Researcher: The target is Orf4, from the Caudoviricetes, the tailed phages, and this sequence may be one domain of it: MSPLKFKAMGKRGDAYEVRRDGVLLGQVLRVEMTKSVIGTNRARLSLVVRWNYRVEGIRITRGPYLTRQKAAEVLASQYDAHQRAKAVAP

The starting antibody Fv, numbered sequentially along each chain, is: VH: EVQLVESGGGLVQPGGSLRLSCVASGFTFSSHEMNWVRQAPGKGLEWLSYIDKGSVRKYYADSVKGRFTISRDNAKNSMYLQMNSLRAEDTAVYYCVRETALYLPSGSSYFQFSWGQGTLVTVSS VL: DIVMTQSPLSLPVTPGEPASISCRSSQSLVYGGNNYLDWYLQKPGQSPQLLIYLASTRASGVPDRFSGSGSGTDFTLKISRVEAEDVGVYYCMQQYSYPTFGQGTRLEIK

Where does it sit?

Modeller: Mainly along the target's Ile58 to Gly63 loop, with VH also reaching Met9, Glu17 and Glu56. All structures and binding outcomes here are computed, not measured.

Researcher: With glutamine in place of VH Lys53 and tyrosine in place of VH Leu102, does the variant retain less affinity?

Modeller: Yes, it is predicted to retain less. Neither position holds a steady target contact before or after, and VL Ser97 gains a backbone hydrogen bond to target Gly57, so the contacts don't explain the decline.

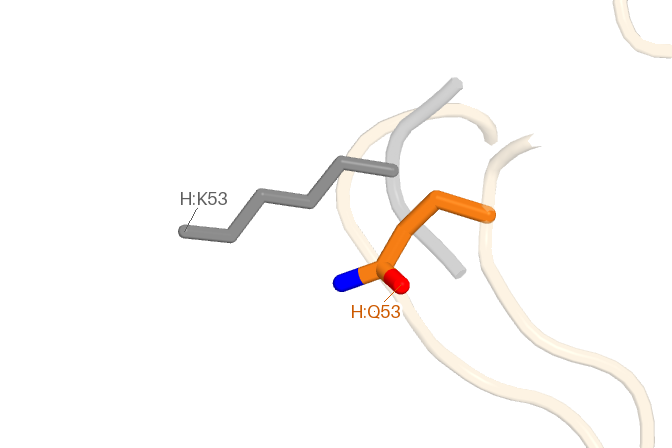
Glutamine in place of VH Lys53, old side chain gray and new orange; target residues, blue in close-ups, are too distant to draw. Only one of the repeated predictions is pictured each time, with dashes for its possible hydrogen bonds; the text goes by what most predictions agree on, which may be fewer bonds.

Researcher: Does binding get worse or better with glycine in place of VH Ser108 and asparagine in place of VH Phe111?

Modeller: Worse, by prediction. Glycine lacks the serine's hydrogen bond to target Arg62, and the small, polar asparagine only grazes Arg59, where the phenyl ring rested. Either loss could matter.

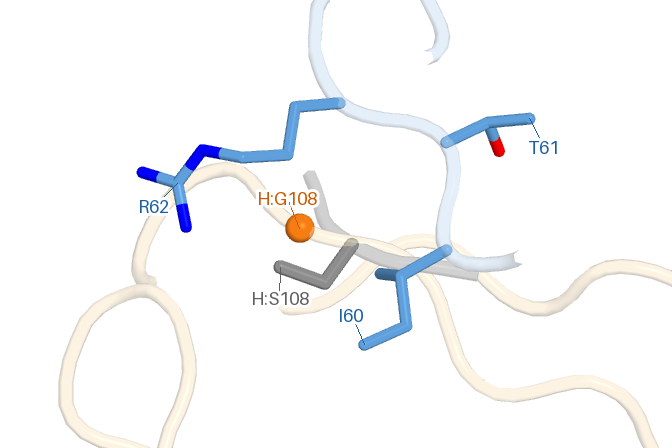
Glycine in place of VH Ser108, beside target Ile60, Thr61 and Arg62.

Researcher: Is alanine in place of both VH Glu33 and VH Ser108 better, worse or the same?

Modeller: Far worse, as modelled, with no reliable placement on the target. Alanine can supply neither the glutamate's salt bridge to target Arg59 nor the serine's bond to Arg62.

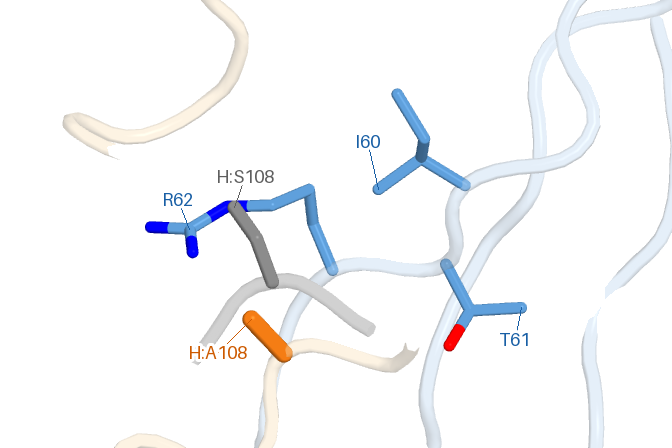
Alanine in place of VH Ser108, with target Ile60, Thr61 and Arg62.

Researcher: Would asparagine in place of VH Ser31 and phenylalanine in place of VL Tyr31 be worth keeping?

Modeller: Not especially; predicted binding hardly changes. The asparagine just brushes target Arg12. Phenylalanine keeps tyrosine's contacts with Ile58, Ile60 and Arg62 and adds His82, suggesting the ring matters more than its hydroxyl here.

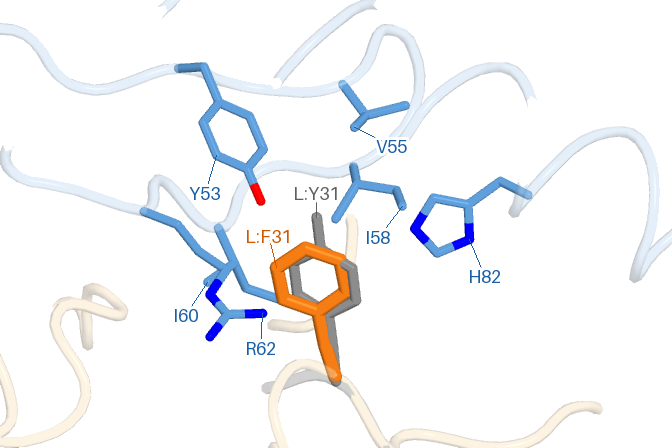
Phenylalanine in place of VL Tyr31, near target Ile58, Ile60, Arg62 and His82.

Researcher: What is your verdict on histidine in place of VH Tyr59, threonine in place of VH Ser109 and glutamine in place of VL Gly32?

Modeller: A large predicted hindrance, leaving the binding position uncertain. Tyr59 and Gly32 only skim the target, whereas Ser109 hydrogen-bonds to both backbone and side chain of target Thr61. Threonine's extra methyl might crowd that fit, but no change is isolated.

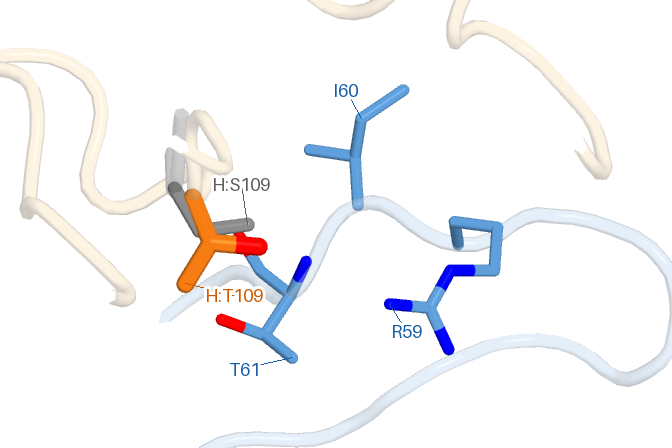
Threonine in place of VH Ser109, laid onto the earlier pose beside target Arg59, Ile60 and Thr61.

Researcher: Does it bind better with aspartate in place of VH Glu33, serine in place of VH Arg57 and phenylalanine in place of VH Tyr110?

Modeller: No, about the same is expected. The shorter aspartate loses target Arg59, serine gives up the salt bridges to Glu17 and Glu56, and position 110 stays out of contact. The contacts don't explain this tolerance. The starting Fv remains the working design.

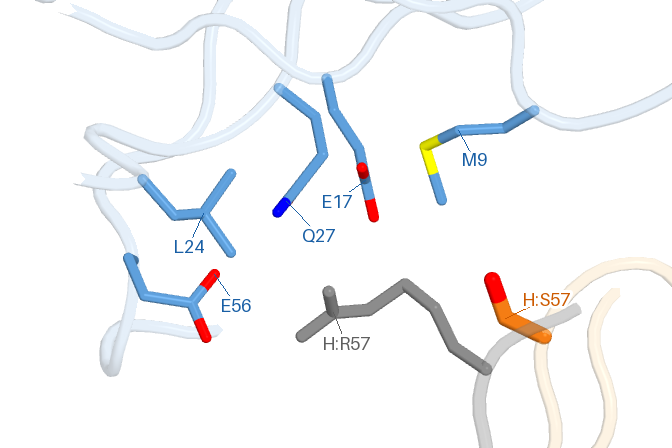
Serine in place of VH Arg57, near target Met9, Glu17 and Glu56.

Researcher: Is less affinity retained with tyrosine in place of VH Glu99, asparagine in place of VH Ser108 and aspartate in place of VL Ser97?

Modeller: Yes, predicted affinity falls, and the pose shifts. Tyrosine forfeits the salt bridge to target Arg59, and position 108 bonds to Tyr53 instead of Arg62. The aspartate forms its own bridge to Arg59 and bonds to the loop's backbone, apparently without compensating.

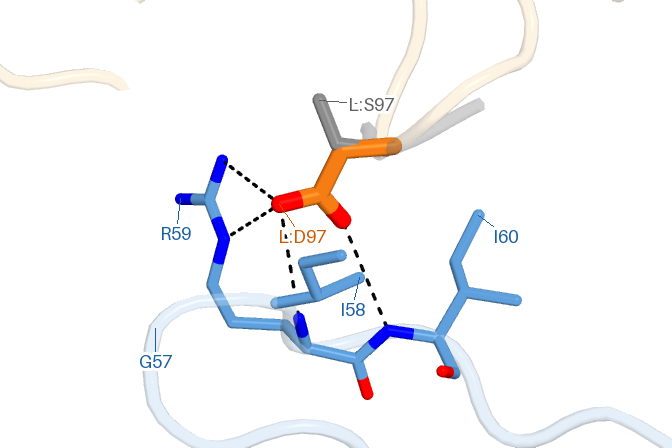
Aspartate in place of VL Ser97, the old binder laid onto the new pose, with target Gly57 to Ile60.

Researcher: Does binding get worse or better with tyrosine in place of VH Gly54 and aspartate in place of VH Leu104?

Modeller: Better, by prediction. Where glycine made no steady contact, tyrosine lies against target Met9, Arg12, Asp14 and Ala15 and hydrogen-bonds to Asp14. VH Ser30 gains a bond to Arg12, though VH Gly107 loses its bond to Gly63. Position 104 stays out of contact, so the ring's added surface is the likelier cause. Both changes enter the working design.

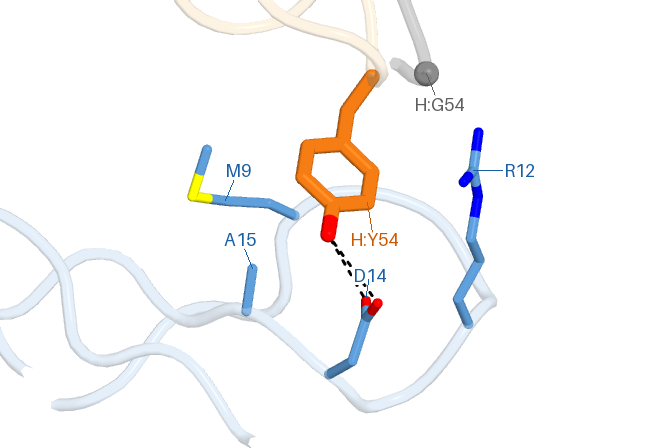
Tyrosine in place of VH Gly54, with target Met9, Arg12, Asp14 and Ala15.

Researcher: Is serine in place of VH Gly107, with tryptophan in place of VL Tyr36, better, worse or the same?

Modeller: Much worse, as computed. Position 107 still skims the target loop and position 36 still meets Ile60, but VH Ser108 loses Arg62, while VH Ser30 and Tyr54 lose Arg12. The added bulk may nudge the Fv out of alignment.

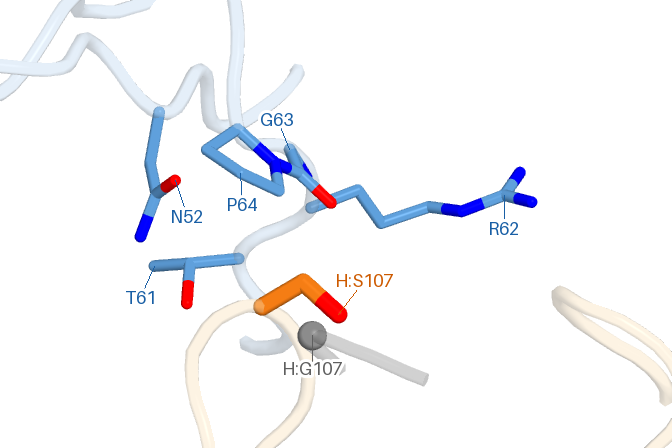
Serine in place of VH Gly107, near target Thr61, Arg62 and Gly63.

Researcher: Would tryptophan in place of VH Tyr54, tyrosine in place of VH Leu102 and isoleucine in place of VL Thr57 be worth keeping?

Modeller: Yes, predicted binding improves, and all three join the working design. The larger indole keeps tyrosine's contacts, including the hydrogen bond to target Asp14, and reaches Leu29. VH Gly107 regains its bond to Gly63. The other changed positions make no steady contact, so tryptophan is the plausible, though unproven, contributor.

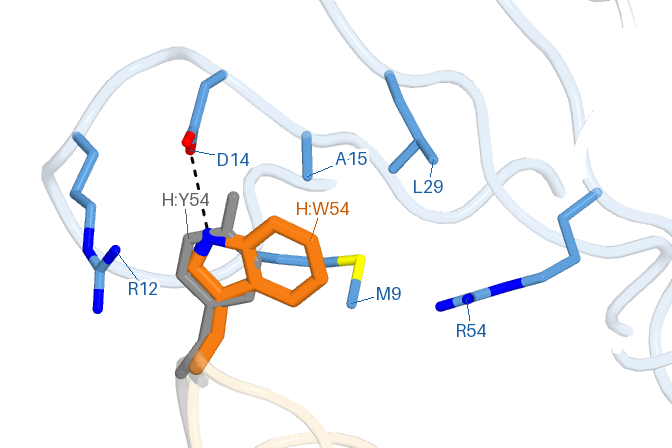
Tryptophan in place of VH Tyr54, among target Met9, Arg12, Asp14, Ala15 and Leu29.

Researcher: Are lysine in place of VH Trp54 and serine in place of VH Arg57 a help, a hindrance or neither?

Modeller: A major hindrance, as modelled. Lysine forms a salt bridge with target Asp14 but gives up the ring's broad contact. Serine drops the bridges to Glu17 and Glu56, and VH Glu33 loses Arg54 and Arg59. Serine at 57 was tolerated earlier, in different company, which points toward the missing ring.

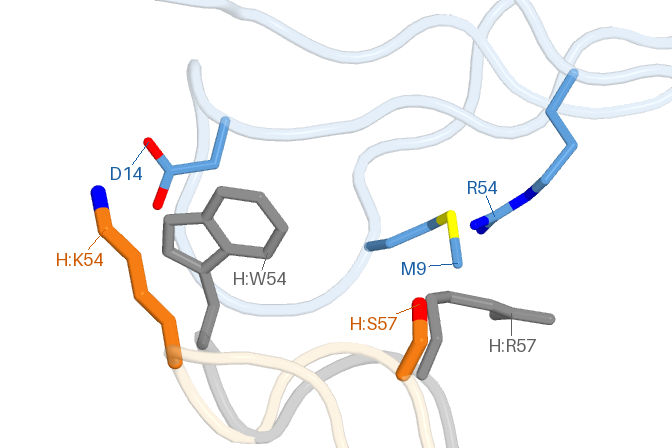
Lysine in place of VH Trp54 and serine in place of VH Arg57, the old binder laid onto the new pose, with target Met9, Asp14 and Arg54.

Researcher: Does it bind better with tyrosine in place of VH Phe111 and arginine in place of VL Ser97?

Modeller: No, the prediction is worse. Tyrosine stays against target Arg59 and adds a bond to its backbone. Arginine, however, loses serine's bond to Gly57 and brings positive charge near Arg59, possibly unfavorably. VH Tyr103 and Gly107 also lose Thr61 and Gly63, respectively.

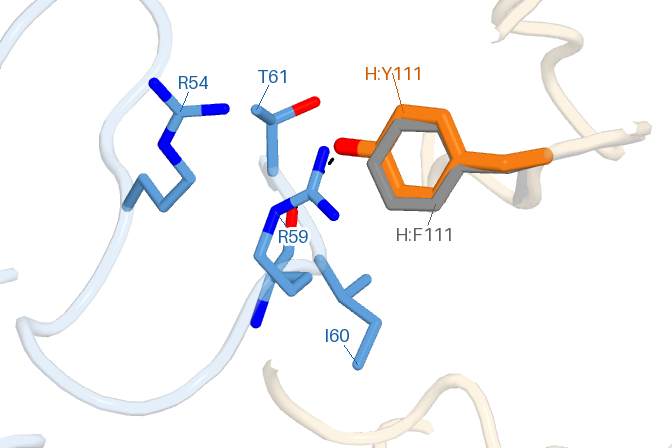
Tyrosine in place of VH Phe111, near target Arg54, Arg59, Ile60 and Thr61.

Researcher: Is less affinity retained with alanine in place of VH Ser106, aspartate in place of VH Ser108 and phenylalanine in place of VL Tyr31?

Modeller: Yes, far less is predicted, despite aspartate turning the hydrogen bond with target Arg62 into a salt bridge. Alanine grazes Gly63 as serine did, but phenylalanine now keeps only Ile60, and VH Gly107's backbone bond disappears. Charge pairing seemingly cannot offset a poorer overall fit.

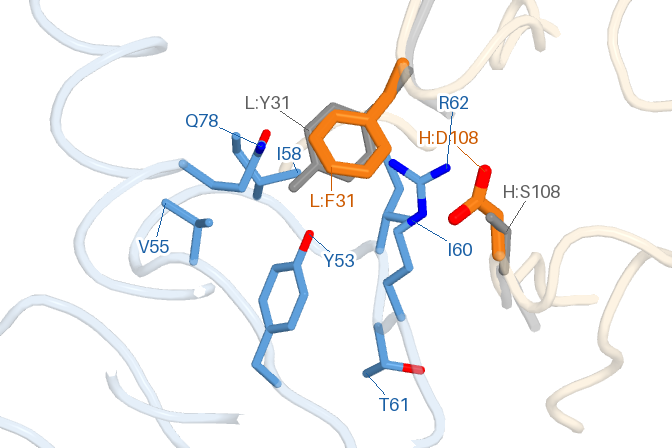
Phenylalanine in place of VL Tyr31 and aspartate in place of VH Ser108, near target Ile58, Ile60 and Arg62.

Researcher: Does binding get worse or better with glutamine in place of VH Gly107 and aspartate in place of VL Gln95?

Modeller: Much worse, by prediction. Position 95 stays marginal, but position 107 loses its backbone bond to target Gly63, and VH Trp54 slips from Asp14 and Leu29 toward Gly10. As with serine there, this stretch of VH may need glycine's small size or flexibility.

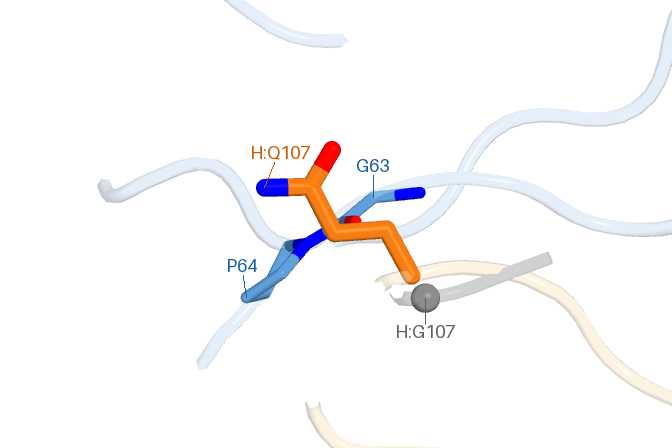
Glutamine in place of VH Gly107, beside target Gly63 and Pro64.

Researcher: Is it better, worse or the same with phenylalanine in place of VH Tyr59, alanine in place of VH Ser108 and phenylalanine in place of VL Tyr98?

Modeller: Far worse, as computed. Each change removes a hydroxyl. Position 98 still rests against target Arg59, but position 59 loses its hydrogen bond to Glu56, and position 108 touches Arg62 without bonding. VH Gly107's bond goes too. These polar losses probably add up.

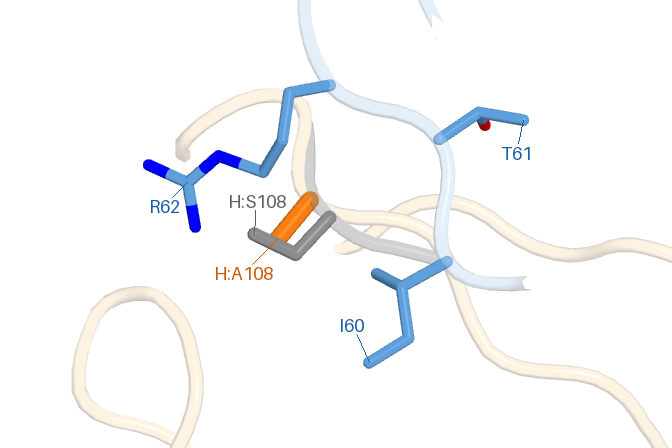
Alanine in place of VH Ser108, near target Ile60, Thr61 and Arg62.

Researcher: Which design is best overall?

Modeller: The one carrying VH Trp54, Tyr102 and Asp104 with VL Ile57. It is predicted to bind far better than the start, through a confidently modelled interface: VH: EVQLVESGGGLVQPGGSLRLSCVASGFTFSSHEMNWVRQAPGKGLEWLSYIDKWSVRKYYADSVKGRFTISRDNAKNSMYLQMNSLRAEDTAVYYCVRETAYYDPSGSSYFQFSWGQGTLVTVSS VL: DIVMTQSPLSLPVTPGEPASISCRSSQSLVYGGNNYLDWYLQKPGQSPQLLIYLASIRASGVPDRFSGSGSGTDFTLKISRVEAEDVGVYYCMQQYSYPTFGQGTRLEIK

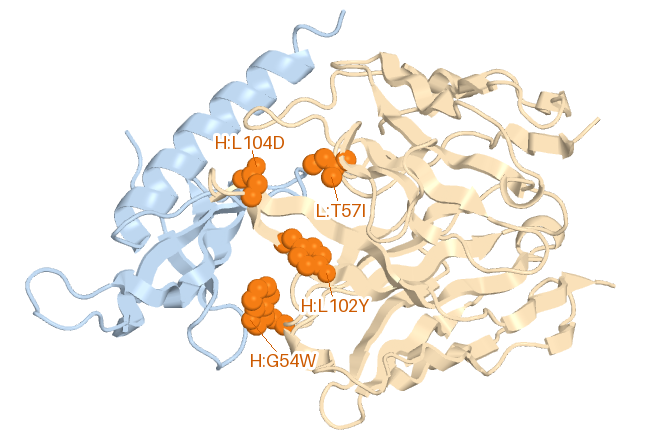
The final complex, target pale blue and binder pale orange, with side chains that differ from the start as orange spheres.

Researcher: What does this target want from a binder?

Modeller: The predictions favor a large aromatic that can donate a hydrogen bond at VH 54, covering the target patch around Met9 and Asp14. Around target Arg59, they favor acidic VH Glu33 and Glu99 alongside the rings of VH Phe111 and VL Tyr98. VL Tyr31, Tyr36 and Tyr96 suit the hydrophobic Ile58 and Ile60, and VH Tyr59 offers Glu56 a hydroxyl. Small VH Gly107, Ser108 and Ser109 hydrogen-bond along target Thr61 to Gly63.

Every variant altering those small residues fares worse in prediction, though always alongside other changes. The predictions therefore argue against replacing them, placing arginine at VL 97, or trading the ring at VH 54 for a salt bridge.